Q: How does a small binder cover a site where greasy and aromatic side chains sit among charged and polar groups that need partners once water is displaced? The target is a protein adenylyltransferase from Pseudomonadota, possibly one domain of it.

Target: MKLRTVDISKADTRFCNVQWIEKESGKIFGMLRKEDYLTSLSRDQLVAKAAEYYGDINMIHPFREGNGRAQRIFFEHLIVNAGFDITWEGINPERWIKANEATVVCNYAPLADIFENCIGEPLAP

Starting 64-residue minibinder: MTLEEKKQKVREKFKSNFTAEILINHLDFMEKRGPSFEAFRALFLDEGVLSKEDAEWLKDLVNQ

The predicted pose of the binder on its target:
């Protein structure tokens, strides 16, 4: 996998950015593994935790291609593995952008509201 | 080979937390929903998550 290793132009922090990304990703994915990939949560807990993880992962920008498709597919798999259906259809793009911006200041409620609508019915085992 | 043995092989091969976790999550997904060419292409080919050689390695692993 290619992590985000390209210099964020004009900054003299390229090496530090790469180290920080690996360090923070280790923490986030370590917590996810410790929480059993969210597979033991109620639907309401899953919605809240998915929004928190989504915002936190997005802040470290671990995927190189910037349209967020890989991250959305990762979360599709995560939610399906937890036993629920999910779709991104019908999301207003401006609402999506604002919800992700709110996570920068640790306000996950707007993104959780979107996930509430995106995460659907329990899947058969 | 069991799903857990395949996951172990992935953790041994890939030192990056992102690569290992993405692949393990995908293995679990395939167990529940079967293969998805769109997901495989998006994660591993379009986003550059795996080299061509590593993608072939993963394909071989899945078939064991």
């Amino acid at each position: 996998m290619k992590l985000r290793t390209v210099d964020i132009s004009k900054a003299d922090t390229r090496f530090c950015n790469v180290q920080w990304i690996e360090k923070e990703s280790g923490k986030i994915f370590g917590m996810l593994r410790k929480e059993d990939y969210l597979t033991s949560l109620s639907r309401d807990q899953l919605v809240a935790k998915a929004a928190e993880y989504y915002g936190d992962i997005n802040m470290i920008h671990p995927f190189r291609e910037g349209n967020g498709r890989a991250q959305r597919i990762f979360f599709e798999h995560l939610i399906v593995n937890a036993g629920f259906d999910i779709t991104w259809e019908g999301i207003n793009p401006e609402r999506w952008i604002k919800a992700n911006e709110a996570t920068v200041v640790c306000n996950y409620a707007p993104l959780a509201d979107i996930f509430e609508n995106c995460i659907g019915e329990p899947l058969a085992p | 080979m069991t799903l857990e043995e395949k996951k172990q092989k992935v953790r041994e091969k890939f030192k990056s937390n992102f690569t290992a976790e993405i692949l393990i999550n995908h293995l679990d997904f395939m167990e529940k929903r079967g293969p998805s060419f769109e997901a495989f292409r998006a994660l591993f080919l379009d986003e550059g998550v795996l080299s061509k050689e590593d993608a072939e390695w993963l394909k071989d692993l899945v078939n064991q």

A: It has to match both shape and polarity. Every structure and outcome here is computed, not measured. Each mutant alters the binder and is compared with the baseline, the best design so far.

Q: Leu43 rests on target Ile73, while loop residue Gly48 has no steady partner. Does Leu43Arg with Gly48Ile raise, lower or preserve binding?

A: It lowers predicted binding. No reliable pose emerges, and the two effects cannot be separated.

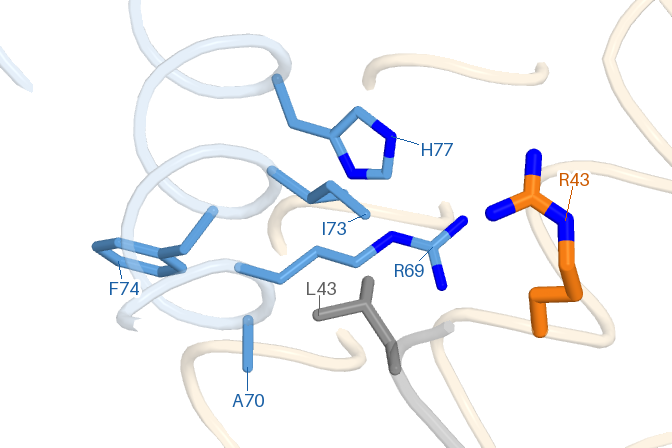
Leu43Arg overlaid on the baseline pose near target Ile73, with the old side chain gray, the new orange and target residues blue. These views use one predicted model apiece and draw its polar contacts as dashes; the description keeps to bonds found in a majority of the models.

Q: Binder Arg33 lies against target Leu123. What is expected of Arg33Tyr?

A: Probably diminished binding. The pose is uncertain, but a rigid ring may fit less easily than flexible arginine.

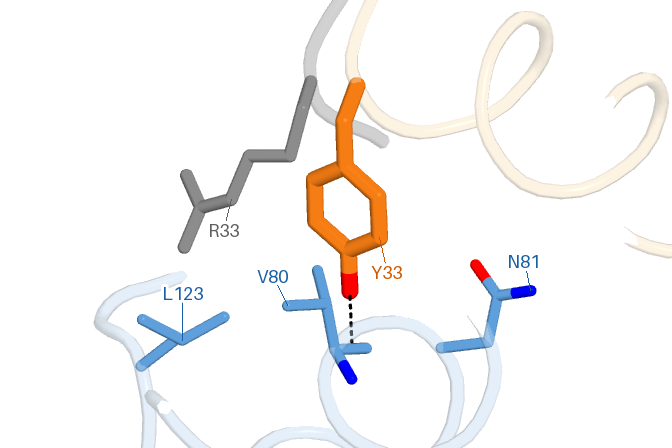
Arg33Tyr near target Val80, Asn81 and Leu123.

Q: Is Gly48Ile alone, in that loop, worse than the baseline?

A: Yes, it is predicted to be worse, with no dependable pose. The loop may need glycine's backbone freedom.

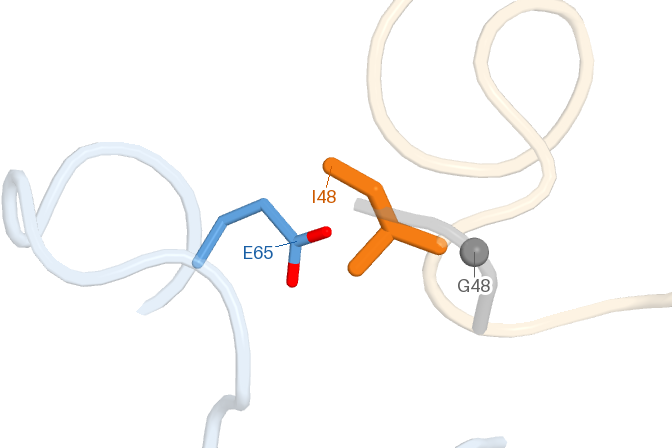
Gly48Ile overlaid on the baseline pose near target Glu65.

Q: Binder Phe29, in helix 2, covers target His77 and Val80 and makes a backbone hydrogen bond to Asn81. Does Phe29Glu attach better?

A: No, far less well in the model, with no clear placement. A carboxylate probably makes a poor substitute for a packed ring.

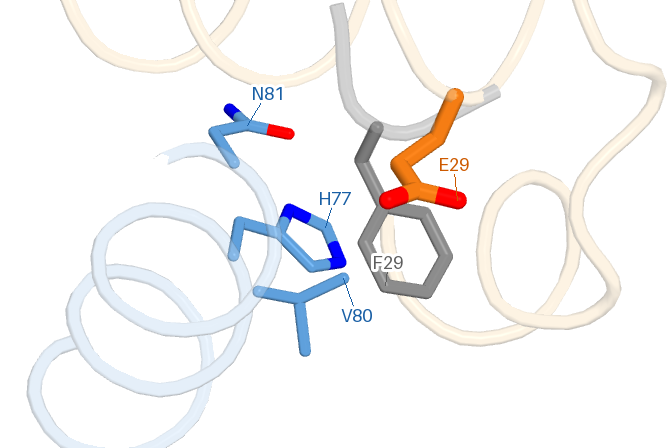
Phe29Glu overlaid on the baseline pose near target His77, Val80 and Asn81.

Q: Glu47, in helix 3, grazes target Glu65 and Arg69. Does Glu47Arg raise, lower or preserve binding?

A: It lowers predicted binding. The pose is unresolved, though repulsion from target Arg69 is plausible.

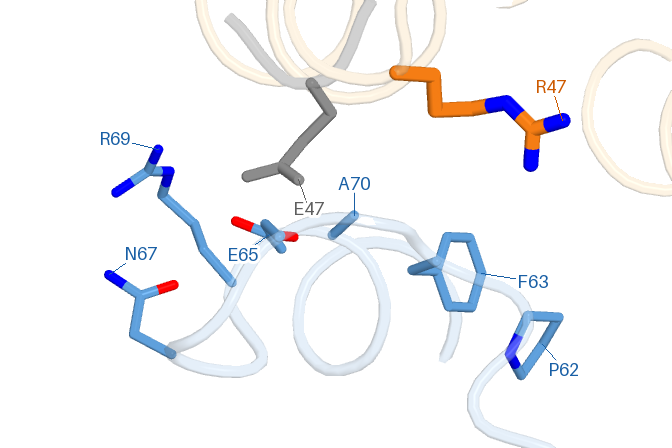
Glu47Arg near target Glu65 and Arg69.

Q: Phe18 meets target Phe29 and Pro62, His26 meets target His77, and Lys32 hydrogen-bonds to the target's Asn81 backbone. What is expected of Phe18His, His26Thr and Lys32Trp together?

A: Probably greatly diminished binding, without a credible pose. Disturbing several contacts at once leaves no single culprit.

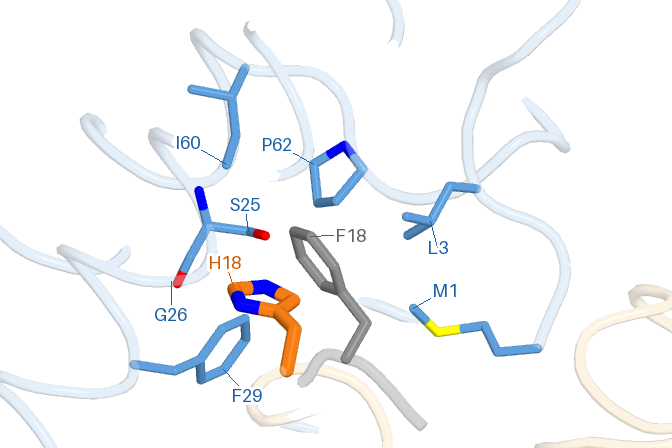
Phe18His overlaid on the baseline pose near target Phe29 and Pro62.

Q: Asn17 brushes target Gly26, and Glu38 has no lasting contact. Is Asn17Phe with Glu38Phe worse?

A: Yes, by prediction. Without a trustworthy pose, contacts cannot explain why.

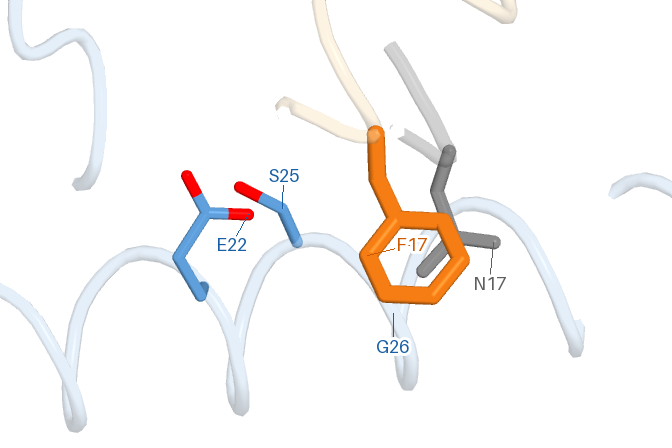
Asn17Phe near target Glu22, Ser25 and Gly26.

Q: His26 leans on target His77. Does His26Asn attach better?

A: No, less well in the model. Placement is uncertain, but this position may need a ring.

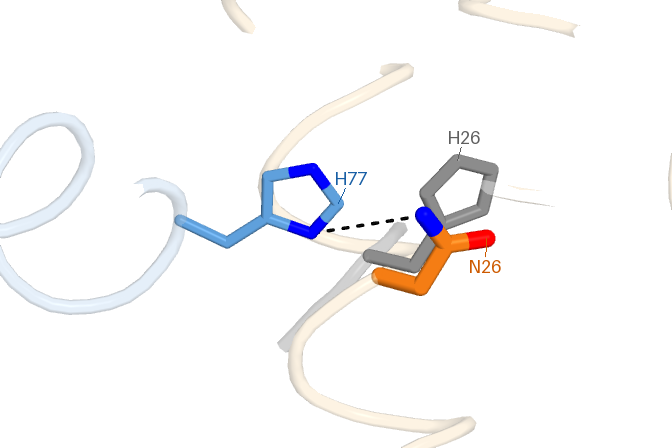
His26Asn near target His77.

Q: Neither Arg41 nor Gly48 steadily touches the target. Does Arg41Trp with Gly48Arg raise, lower or preserve binding?

A: It lowers computed binding and leaves the pose unsettled. Losing glycine may again contribute.

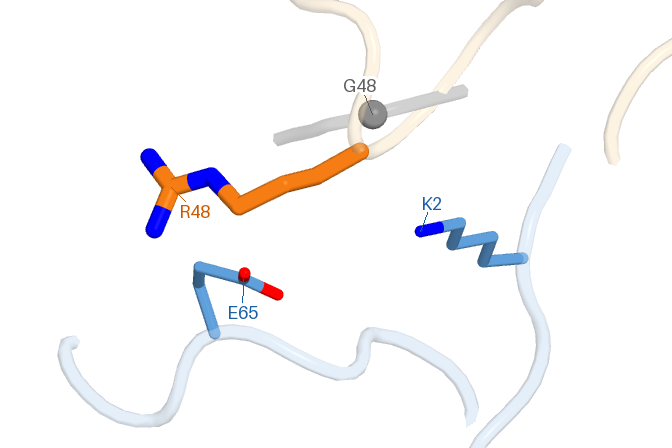
Gly48Arg overlaid on the baseline pose near target Lys2 and Glu65.

Q: What is expected of Arg41Leu, at the same unengaged position 41?

A: Probably diminished binding, with no reliable pose to explain it. The starting design remains the baseline.

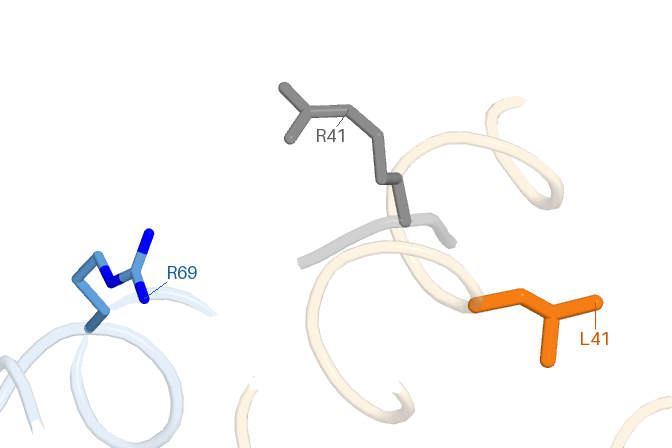
Arg41Leu near target Arg69.

Q: Asn25 touches target Phe74 and hydrogen-bonds to its backbone, while its own backbone bonds to target Asn81. Is Asn25Gln worse?

A: No, it is predicted to be better and becomes the baseline. Gln25 loses the bond to target Phe74 but packs against Tyr37 and Phe74 and adds a hydrogen bond to Asn81, probably through its longer reach. The pose shifts, and binder His26, Arg33 and Leu43 gain contacts.

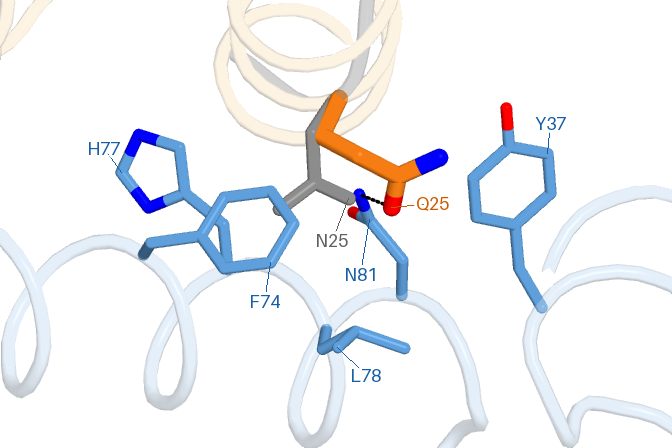
Asn25Gln near target Tyr37, Phe74 and Asn81.

Q: Binder Phe29 keeps its partners, and Glu47 now lies against target Phe63, Arg64 and Ala70, bonding to the Arg64 and Glu65 backbone. Does Phe29Asn with Glu47Gly attach better?

A: No, less well in the model. In a shifted pose, Asn29 keeps only target His77, and Gly47 scarcely reaches target Arg69. Either loss could be responsible.

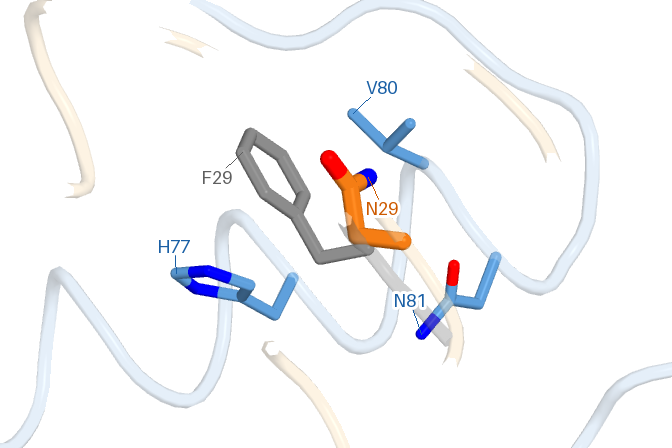
Phe29Asn near target His77, Val80 and Asn81.

Q: Asn17 now lacks a steady partner, while binder His26 and Phe29 both meet target His77, the histidine also by hydrogen bond. Do Asn17Val, His26Tyr and Phe29Tyr together raise, lower or preserve binding?

A: They raise predicted binding and are carried forward. The pose shifts, and Val17 settles on target Ser25, Gly26 and Phe29. Both tyrosines lie against target His77, though that hydrogen bond is gone. Added nonpolar contact may help, but no mutation earns individual credit.

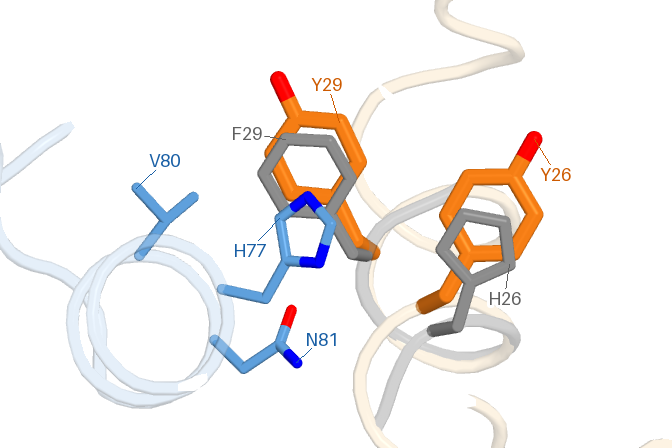
Phe29Tyr and His26Tyr near target His77, Val80 and Asn81.

Q: Phe18 nestles among target Phe29, His61, Phe63, Ala70 and Gln71. Ile22 and Gln25 share target Phe74, and Gln25 bonds to target Asn81. What is expected of Phe18Glu, Ile22Ala and Gln25Glu?

A: Probably greatly diminished binding, with no convincing pose. Removing hydrophobic bulk while burying charge is likely costly.

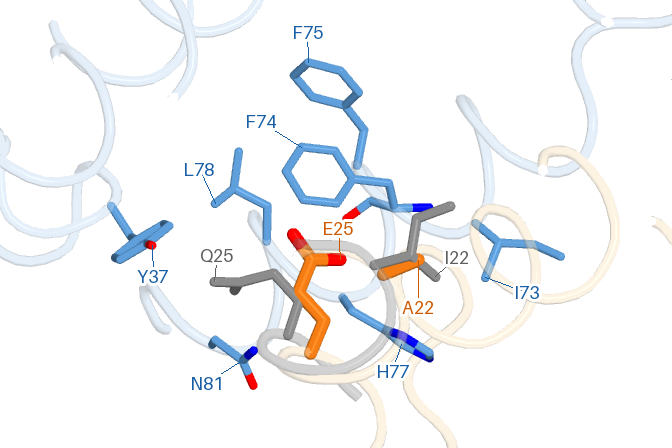
Gln25Glu and Ile22Ala overlaid on the baseline pose near target Tyr37, Phe74 and Asn81.

Q: Glu47 now forms a salt bridge with target Arg69. Is Glu47Arg worse than this baseline?

A: Yes, far worse by prediction. Arg47 instead touches target Ile73 and pairs with Glu76. That new salt bridge apparently cannot replace the old one.

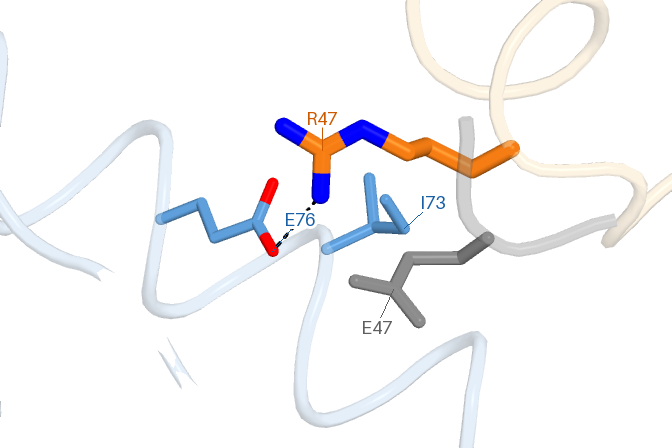
Glu47Arg near target Ile73 and Glu76, with the baseline overlaid on the new pose.

Q: Phe18 occupies its aromatic patch, Tyr26 meets target His77, and Lys32 bonds to the target's Asn81 backbone. Does the binder attach better with Phe18Glu, Tyr26Ala and Lys32Asp?

A: No, far less well in the model, and in a different pose. Glu18 keeps only target His61, Ala26 skims target Phe74, and Asp32 pairs with target Arg33 and touches Tyr37. Losing both rings probably outweighs the new salt bridge.

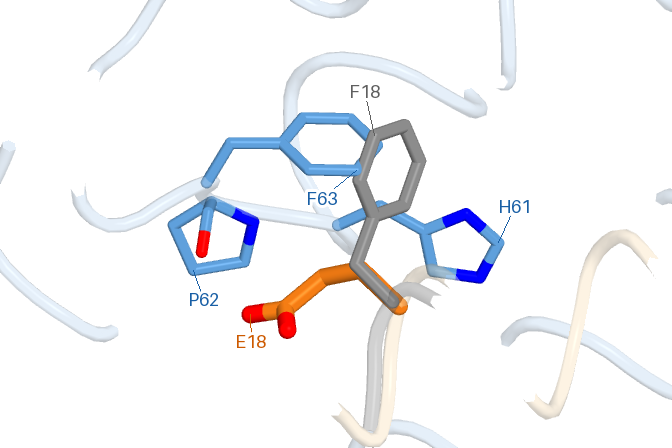
Phe18Glu near target His61, Pro62 and Phe63, with the baseline overlaid on the new pose.

Q: Phe44 in helix 3 and Asn63 in helix 4 make no steady target contact. Does Phe44Met with Asn63Lys raise, lower or preserve binding?

A: It raises predicted binding greatly, giving a new baseline. Met44 only brushes target Ile73 and Lys63 has no steady partner, so their own contacts explain little. Binder Phe40, Leu43 and Glu47 gain packing against target His77, Arg69 and Ala70, respectively, suggesting that helix 3 seats better.

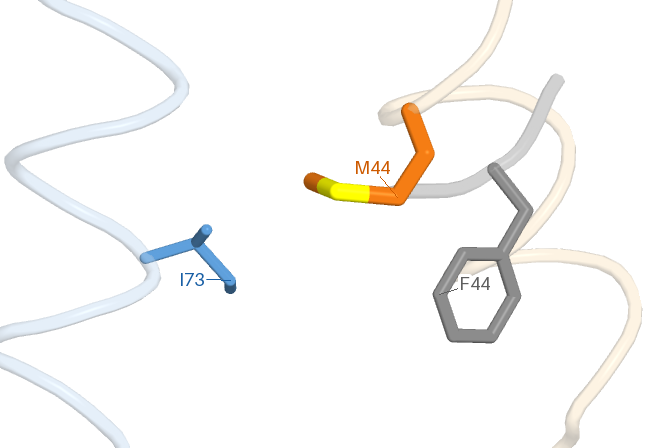
Phe44Met near target Ile73.

Q: Tyr29 covers target His77 and Val80. Glu47 touches target Gly66 and Ala70, pairs with Arg69 and bonds to the Asn67 backbone. What is expected of Tyr29Phe with Glu47Met?

A: Probably greatly diminished binding. Binder Phe29 retains the tyrosine's contacts, whereas Met47 lies against target Arg69, Ala70 and Ile73 without either polar link. That points toward position 47, though the pair does not isolate it.

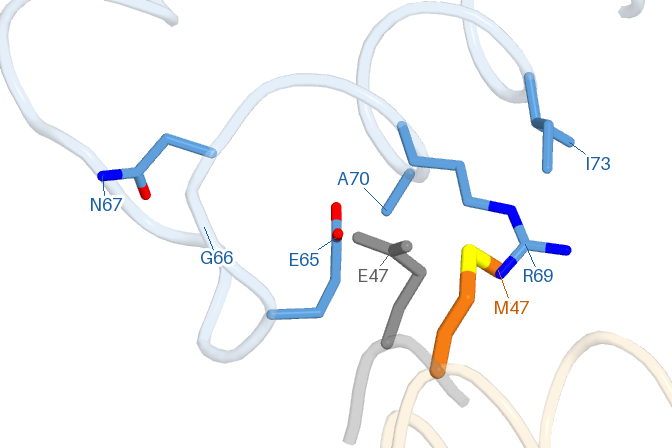
Glu47Met near target Asn67, Arg69, Ala70 and Ile73.

Q: Arg11 hydrogen-bonds to target Tyr37 near the target's like-charged Arg33, Ile22 touches target Phe74, and Glu47 has those polar links. Is the Arg11Gln, Ile22Val and Glu47Tyr mutant worse?

A: Yes, far worse by prediction, with no dependable pose. Any relief of repulsion may be outweighed by losing the salt bridge or packing.

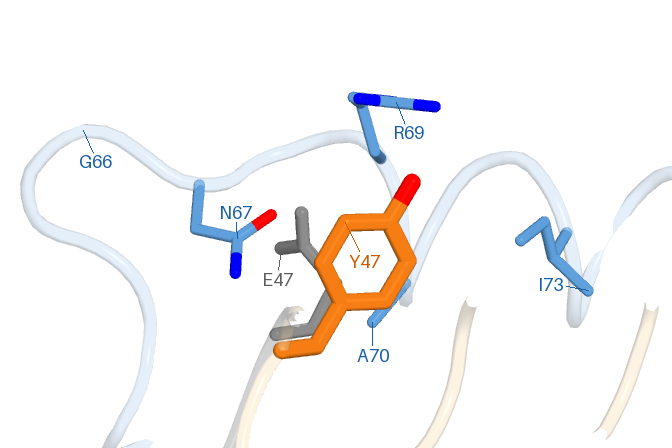
Glu47Tyr near target Asn67, Arg69 and Ala70.

Q: Which design comes out best?

A: The one carrying Asn17Val, Asn25Gln, His26Tyr, Phe29Tyr, Phe44Met and Asn63Lys. It is predicted to bind far better than the start, with a confidently modelled interface.

Final sequence: MTLEEKKQKVREKFKSVFTAEILIQYLDYMEKRGPSFEAFRALMLDEGVLSKEDAEWLKDLVKQ

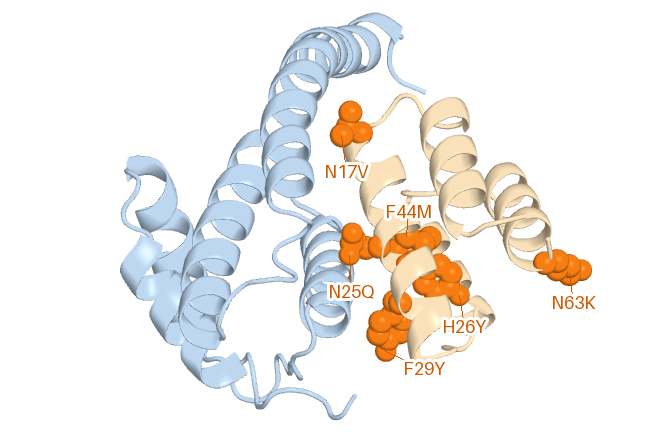
The final complex, with the target pale blue, the binder pale orange and side chains that differ from the start as orange spheres.

Q: What does this target want from a binder?

A: The predictions favor a largely nonpolar face on helix 2: Val17 and Phe18 against target Phe29, Ile22 against target Phe74, and rings at binder positions 26 and 29 against target His77. Within that face, a neutral glutamine at 25 combines packing with hydrogen bonding to target Asn81.

On helix 3, they favor Leu43 against target Ile73 and glutamate at 47 to engage target Arg69 and the Asn67 backbone. Binder Met44 and Lys63 are supported only as a pair. They disfavor acidic residues at the aromatic contacts, shrinking the rings and removing the negative charge at 47. Binder Arg41 and Gly48 also appear worth keeping, although neither steadily touches the target.